# Minibinder mutations against an endo-beta-N-acetylglucosamidase-like protein

The target is a mannosyl-glycoprotein endo-beta-N-acetylglucosamidase-like domain-containing protein from Pseudomonadota.

Target sequence: MGAYDKACNNTEAVRFIQKYKNDCEIIANQLEVPVEFILAVAAKESRYGQGRIATEYNNFFSMHGPAPLQLSKVHPQGSHDVWVATYTSFLNCAKSFAIRFGSAVRKIKDPKQFAQALIESRFNSGKSSNGGHTGYASELVAMIGMVKRRMACSVK

Starting binder: GKKFEELSKEEQIRVLQNGVFMGFAALLAIAVQIKEDKSLSKKRKRELQKEVRKGIAILEKIAKALLLPDAGDFVSEVKLKIEIIEYWLEED

A model of the two together, with the target as the first chain:
Amino acid sequence: MGAYDKACNNTEAVRFIQKYKNDCEIIANQLEVPVEFILAVAAKESRYGQGRIATEYNNFFSMHGPAPLQLSKVHPQGSHDVWVATYTSFLNCAKSFAIRFGSAVRKIKDPKQFAQALIESRFNSGKSSNGGHTGYASELVAMIGMVKRRMACSVK
Amino acid sequence: GKKFEELSKEEQIRVLQNGVFMGFAALLAIAVQIKEDKSLSKKRKRELQKEVRKGIAILEKIAKALLLPDAGDFVSEVKLKIEIIEYWLEED
Repeated sequence: MGAYDKACNNTEAVRFIQKYKNDCEIIANQLEVPVEFILAVAAKESRYGQGRIATEYNNFFSMHGPAPLQLSKVHPQGSHDVWVATYTSFLNCAKSFAIRFGSAVRKIKDPKQFAQALIESRFNSGKSSNGGHTGYASELVAMIGMVKRRMACSVK
Repeated sequence: GKKFEELSKEEQIRVLQNGVFMGFAALLAIAVQIKEDKSLSKKRKRELQKEVRKGIAILEKIAKALLLPDAGDFVSEVKLKIEIIEYWLEED
């Protein structure tokens, strides 16, 4: 199990970052935001690429269908009232995210402001699934921090 | 209702899946309580979070041994939440 206490020991997270950093840089440059912001959204929404929606449908950003550049839309198993978009690639999913939400987050350099802008654009409701003291914004800020440290591990 | 042995195989899998998922939810709640407990040193919190990780690993083994559907997505979500809690501990 990948624990955070040694950032480079989570090989799944490091591999995800290595695999998708270049695609995320395309989007990050377009939006003028740090690449770790885009990587962190993808990592959080796809659980570092381990989620079924990411592996089956190339939907790494939890894009609900219909969505820009989608190949199709489907009801994922166990979610009969939700449409998720499918894509031919990670990059097309990232572009879809940028088309739908990019104007809301463009040029934001502060992690908390970036996360809050996503909530205001309705990318996420802001509620935390772990209850109590944290919400989406705090979790995304943590993800950005973890991704940024793990980018230093991506040499391998 | 019914006794476990009287359930269909599909119903038995759902009962076991719900039990395992409740175990994961309890471990997440414990991880949050440990993080927020002001009476514990940072070193003690790290030690206790390692025990939570052991519990998560046991539940993961049980889910795999039982061939529970959907367990993979749920396990990955729980691991991510635990990792975020551990990150908050180290930054604090």

All structures and binding effects described here are computed rather than measured.

## Variant 1

In the starting binder, Leu80 on helix 3 rests against target Lys44, Arg47, Tyr48 and Met143. On helix 2, Arg53 touches target Ala3 and Lys50 has no lasting contact. What does Lys50→Arg + Arg53→Lys + Leu80→Asp do?

It is predicted to boost binding and becomes the parent for the next mutations. Asp80 only grazes target Arg47 and Tyr48, and neither Arg50 nor Lys53 holds a contact. The binder shifts, bringing its Ala25, Leu28 and Glu36 to target Asn130, Ser138 and Lys112, respectively. This variant cannot show which mutation helps.

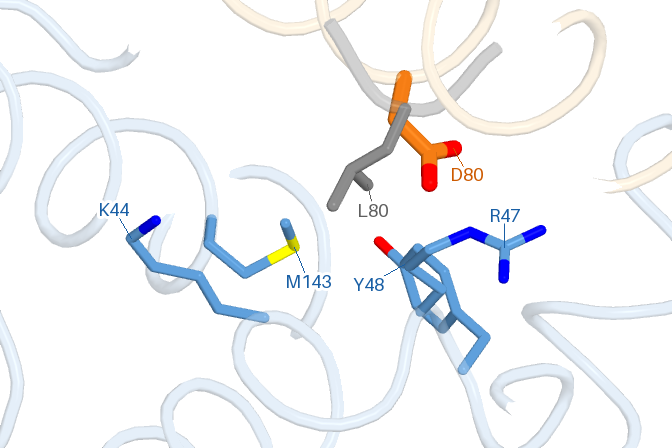
Leu80→Asp, with the old side chain gray, the new one orange, and target Lys44, Arg47, Tyr48 and Met143 blue. Here and below, any dashes link polar atoms that lie close in one sampled model; the text goes by what most predictions agree on, which may be fewer bonds.

## Variant 2

On binder helix 1, Phe21 brushes target Ser129, Val32 brushes target Ser138, and Glu36 forms a salt bridge with target Lys112. How does Phe21→Trp + Val32→Leu + Glu36→Ala fare?

Predicted affinity falls, so the parent stays. Leu32 settles against target Ser138, Trp21 skims target Asn130, and Ala36 loses the bridge. Either added bulk or lost charge could be responsible.

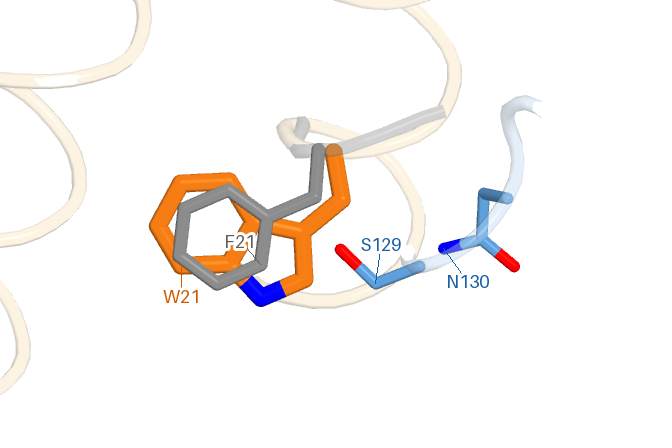
Phe21→Trp beside target Ser129 and Asn130.

## Variant 3

What happens when Glu36→Asp alone shortens the binder side chain paired with target Lys112?

The variant is far less likely to bind, by the model, and is dropped. No reliable binding position emerges, so contacts cannot explain the loss. Keeping the charge does not guarantee a harmless mutation.

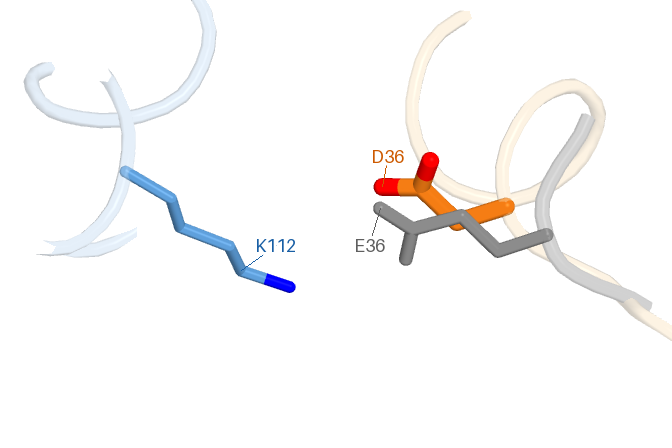
Glu36→Asp overlaid on the parent's pose, near target Lys112.

## Variant 4

Binder Lys81, on helix 3, hydrogen-bonds to target Asn130 and pairs with target Glu139, while Phe21 and Val32 lightly touch target Ser129 and Ser138. What follows from Phe21→Thr + Val32→Ser + Lys81→Thr?

Predicted affinity falls sharply, and the parent is kept. All three new residues make only glancing contacts. Threonine lacks lysine's reach and charge, so the loss of Lys81 is a plausible cause, though it is not isolated.

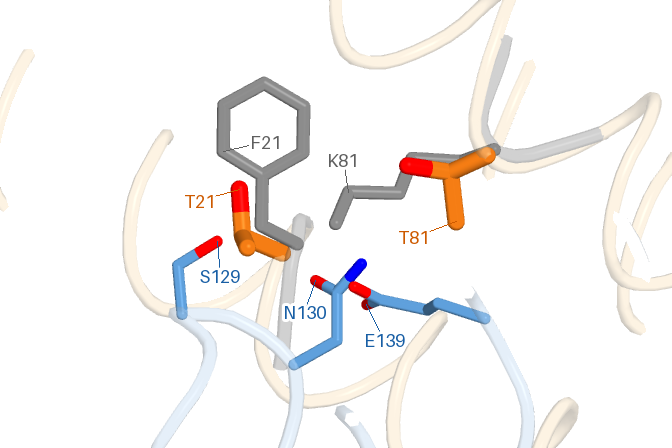
Lys81→Thr + Phe21→Thr with target Ser129, Asn130 and Glu139.

## Variant 5

Binder Glu36 pairs with target Lys112. On helix 3, Lys79 grazes target Asn10, and Asp80 grazes target Arg47 and Tyr48. How does Glu36→Met + Lys79→Val + Asp80→Glu compare?

Predicted binding is about the same, and the parent stays. Met36 and Val79 hold no contacts, while the longer Glu80 reaches target Met143. The bridge to Lys112 appears dispensable here, unless the new packing offsets its loss.

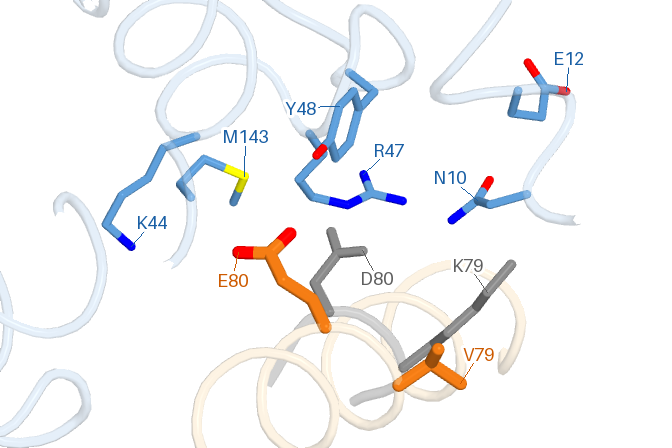
Asp80→Glu + Lys79→Val with target Asn10, Arg47, Tyr48 and Met143.

## Variant 6

Binder Glu83, on helix 3, hydrogen-bonds to target Asn10, lies against target Met146 and forms a salt bridge with target Arg150. What is the effect of Glu83→Tyr?

This mutation is predicted to diminish binding greatly and is discarded. Tyr83 touches target Ala3 and Met146 but makes neither polar link. The binder shifts, and its Ser76 loses a hydrogen bond to target Arg47. A bulky neutral ring probably cannot replace a carboxylate beside target Arg150.

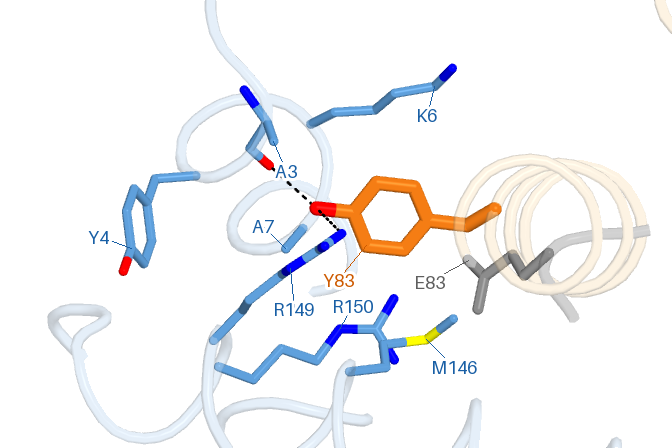
Glu83→Tyr with target Ala3, Met146 and Arg150.

## Variant 7

Binder Ala25, on helix 1, touches target Asn130, Glu36 pairs with target Lys112, and Asp80 skims target Arg47 and Tyr48. Where does Ala25→Ile + Glu36→Asp + Asp80→Lys lead?

By the model, binding becomes far less likely, so the parent remains. The binder cannot be placed with confidence. Glu36→Asp could suffice, given variant 3, though crowding by Ile25 or repulsion between Lys80 and target Arg47 may contribute.

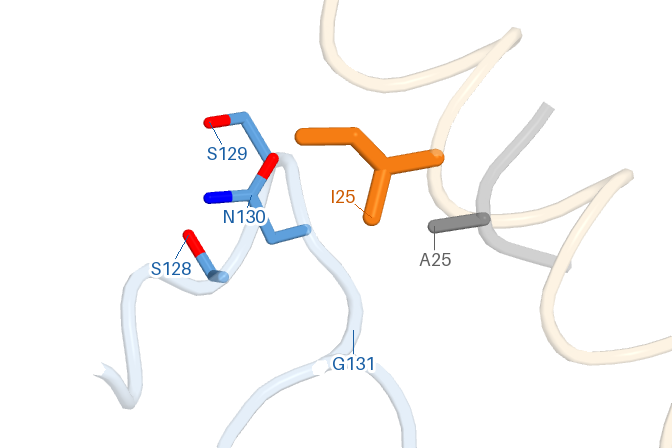
Ala25→Ile overlaid on the parent's pose, beside target Ser128 through Gly131.

## Variant 8

Along binder helix 3, Glu77 grazes target Arg47, Ile84 meets target Glu139 and Ala142, and Tyr87 covers target Ala142, Gly145, Met146 and Arg149. What does Glu77→Gln + Ile84→Met + Tyr87→Phe do?

Predicted affinity hardly moves, and the parent is retained. In a shifted pose, Gln77 brushes target Ser129, Met84 meets target Glu139 and Met146, and Phe87 lies against target Ala7, Met146, Arg149 and Arg150. Helix 1 trades contacts too. Keeping hydrophobic bulk at 84 and a ring at 87 may allow this alternative fit.

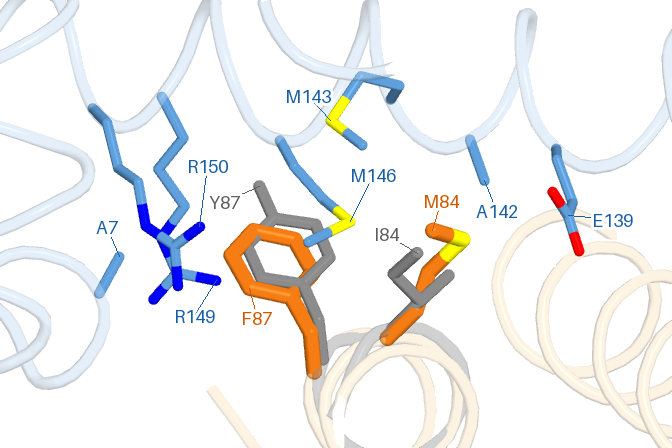
Tyr87→Phe + Ile84→Met, with the parent overlaid on the new pose, near target Glu139, Met146, Arg149 and Arg150.

## Variant 9

Binder Glu83, Ile84 and Tyr87 together engage the target helix carrying Glu139, Ala142, Met146 and Arg150. How does Glu83→Pro + Ile84→Ala + Tyr87→His turn out?

Predicted affinity falls steeply, and the mutations are set aside. With no dependable pose, reasons are tentative: proline removes the acid and may distort helix 3, while alanine and histidine offer less nonpolar surface.

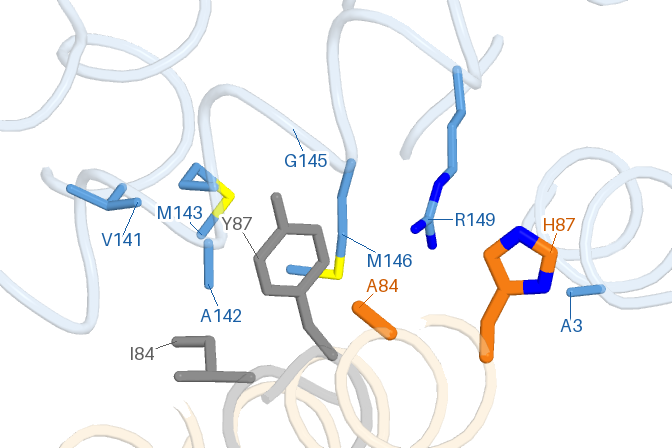
Tyr87→His + Ile84→Ala overlaid on the parent's pose, with target Ala142, Gly145, Met146 and Arg149.

## Variant 10

Binder Glu90, in the loop after helix 3, forms a salt bridge with target Arg149. What comes of Glu90→Gln?

Predicted binding is essentially unchanged, and the parent stays. Gln90 hydrogen-bonds to the same arginine, suggesting that a neutral polar partner is enough here.

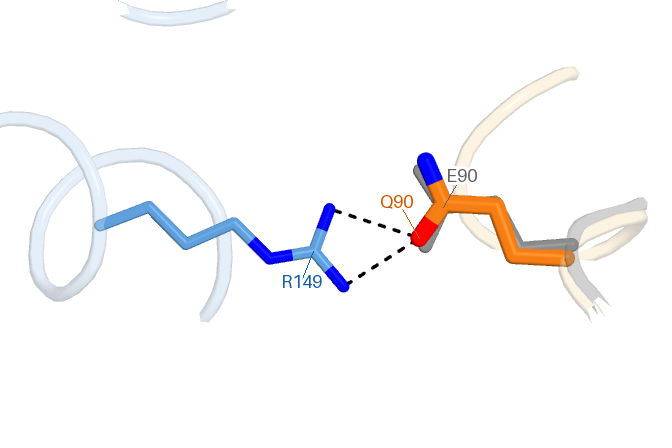
Glu90→Gln beside target Arg149.

## Variant 11

Binder Glu83 links to target Asn10 and Arg150, while Ile84 and Tyr87 pack around target Ala142. What is the result of Glu83→Gln + Ile84→Thr + Tyr87→Lys?

The combination is predicted to diminish binding severely and is not kept. No trustworthy pose results. Lost charge at 83, reduced hydrophobic bulk at 84 and a lysine near target Arg149 could each contribute.

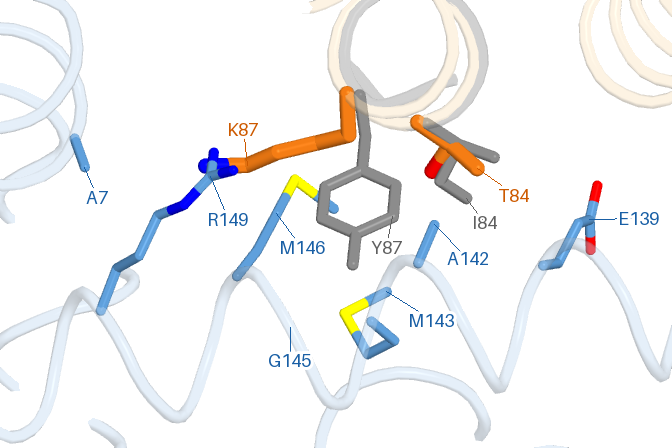
Tyr87→Lys + Ile84→Thr overlaid on the parent's pose, with target Glu139, Ala142, Met146 and Arg149.

## Variant 12

On binder helix 3, Asp73 forms a salt bridge with target Arg47, Glu77 brushes that arginine, and Tyr87 covers target Ala142, Gly145, Met146 and Arg149. How does Asp73→Tyr + Glu77→Gly + Tyr87→Phe fare?

It is much less likely to bind, by the model, and the parent stands. Tyr73 touches target Arg47 without a charge pair, Gly77 loses contact, and Phe87 keeps most of the ring's packing. Since variant 8 tolerates Phe87 and a neutral residue at 77, the likelier causes are the lost acid at 73 or glycine loosening the helix.

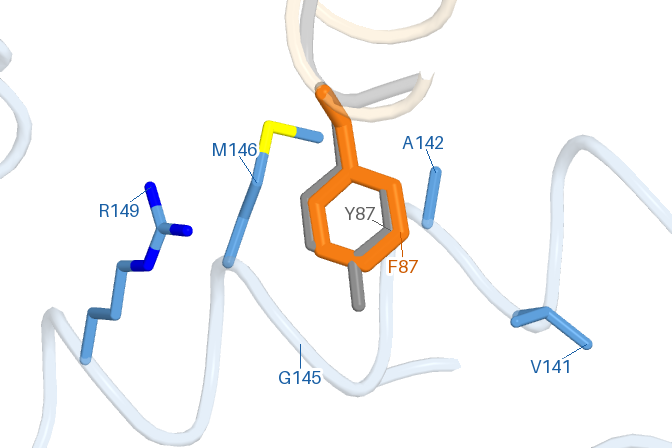
Tyr87→Phe with target Ala142, Gly145, Met146 and Arg149.

## Variant 13

Binder Asp80 makes light contact with target Arg47 and Tyr48. What happens with Asp80→Leu, a return to the starting residue?

Predicted affinity rises, and this variant becomes the parent. Leu80 nestles against target Arg47, Tyr48 and Met143. Binder Ser76 regains its packing and Glu77 its salt bridge with target Arg47, while Asp73 again hydrogen-bonds to the backbone of target Arg52. Despite the nearby positive charge, this site seems to prefer nonpolar packing, so variant 1 probably gains in spite of Asp80.

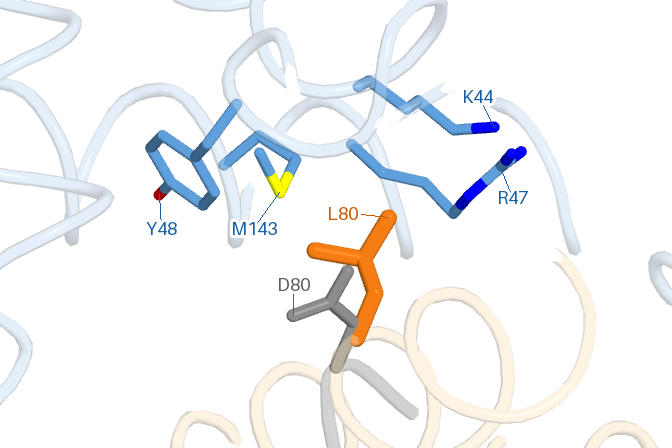
Asp80→Leu with target Lys44, Arg47, Tyr48 and Met143.

## Variant 14

In the new parent, Phe21 grazes target Ser129, Ser76 touches and hydrogen-bonds to target Arg47, and Lys79 has no stable partner. What does Phe21→Leu + Ser76→Thr + Lys79→Ala do?

Binding is about as likely as before, by the model, so the parent stays. Leu21 rests on target Ser129, Thr76 keeps the hydrogen bond and also meets target Gln50, and Ala79 remains unengaged. Binder Asp70 loses its salt bridge with target Arg52, perhaps offsetting these gains.

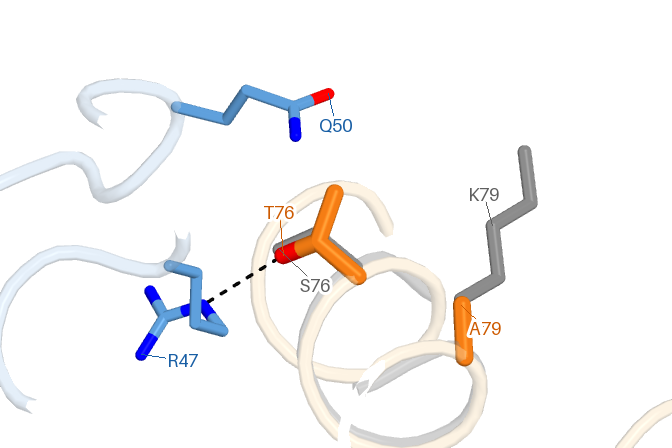
Ser76→Thr + Lys79→Ala with target Arg47 and Gln50.

## Variant 15

Binder Met22, on helix 1, lies against target Ser129. How does Met22→Gln compare?

Predicted affinity holds roughly level, and the parent is kept. Gln22 touches the same serine, suggesting that this loop contact accepts a polar side chain of similar length.

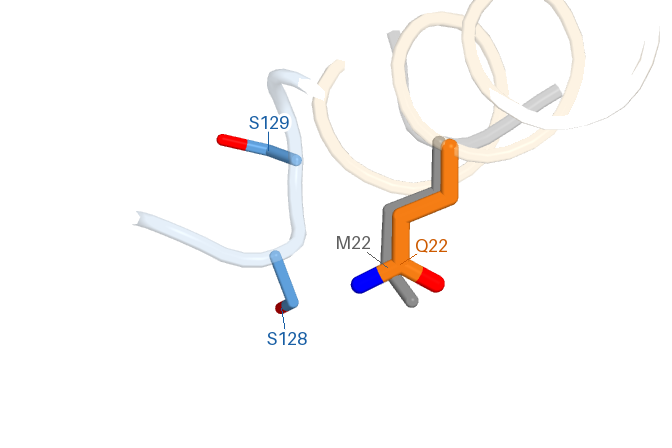
Met22→Gln beside target Ser128 and Ser129.

## What the predictions favor

The best design overall is variant 13: GKKFEELSKEEQIRVLQNGVFMGFAALLAIAVQIKEDKSLSKKRKRELQREVKKGIAILEKIAKALLLPDAGDFVSEVKLKIEIIEYWLEED

It is far more likely to bind than the starting design, by the model, yet differs only by Lys50→Arg + Arg53→Lys. Neither residue steadily touches the target, so direct contacts do not explain the gain, and no variant separates the pair.

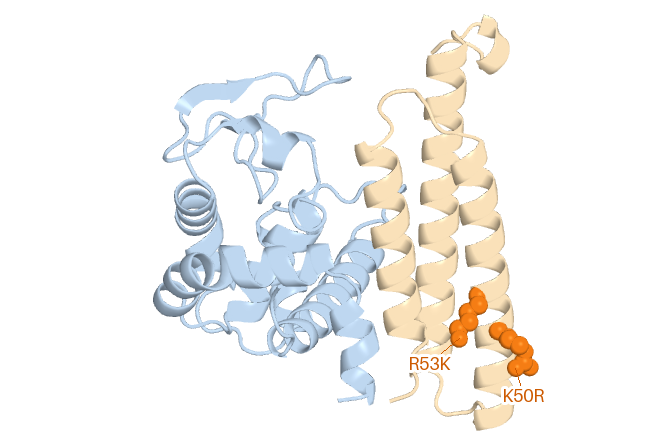
The final complex, with the target pale blue, the binder pale orange, and Lys50→Arg + Arg53→Lys as orange spheres.

The predictions favor an interface carried by binder helix 3. Its center takes nonpolar side chains: leucine at 80 against target Tyr48 and Met143, isoleucine or perhaps methionine at 84, and an aromatic ring at 87 over target Met146. Trp88 packs alongside, against target Ser138 and Val141.

Around this center, the predictions favor complementary charges. The clearest case is Glu83 facing target Arg150, while combined mutations suggest keeping Asp73 for target Arg47 and Lys81 for target Glu139. Binder position 76 accepts serine or threonine, and positions 22 and 90 tolerate glutamine.

Single mutations argue against aspartate at binder positions 36 and 80 and tyrosine at 83. Less directly, the predictions also disfavor glycine or proline within helix 3, small residues at 84, and histidine or lysine at 87.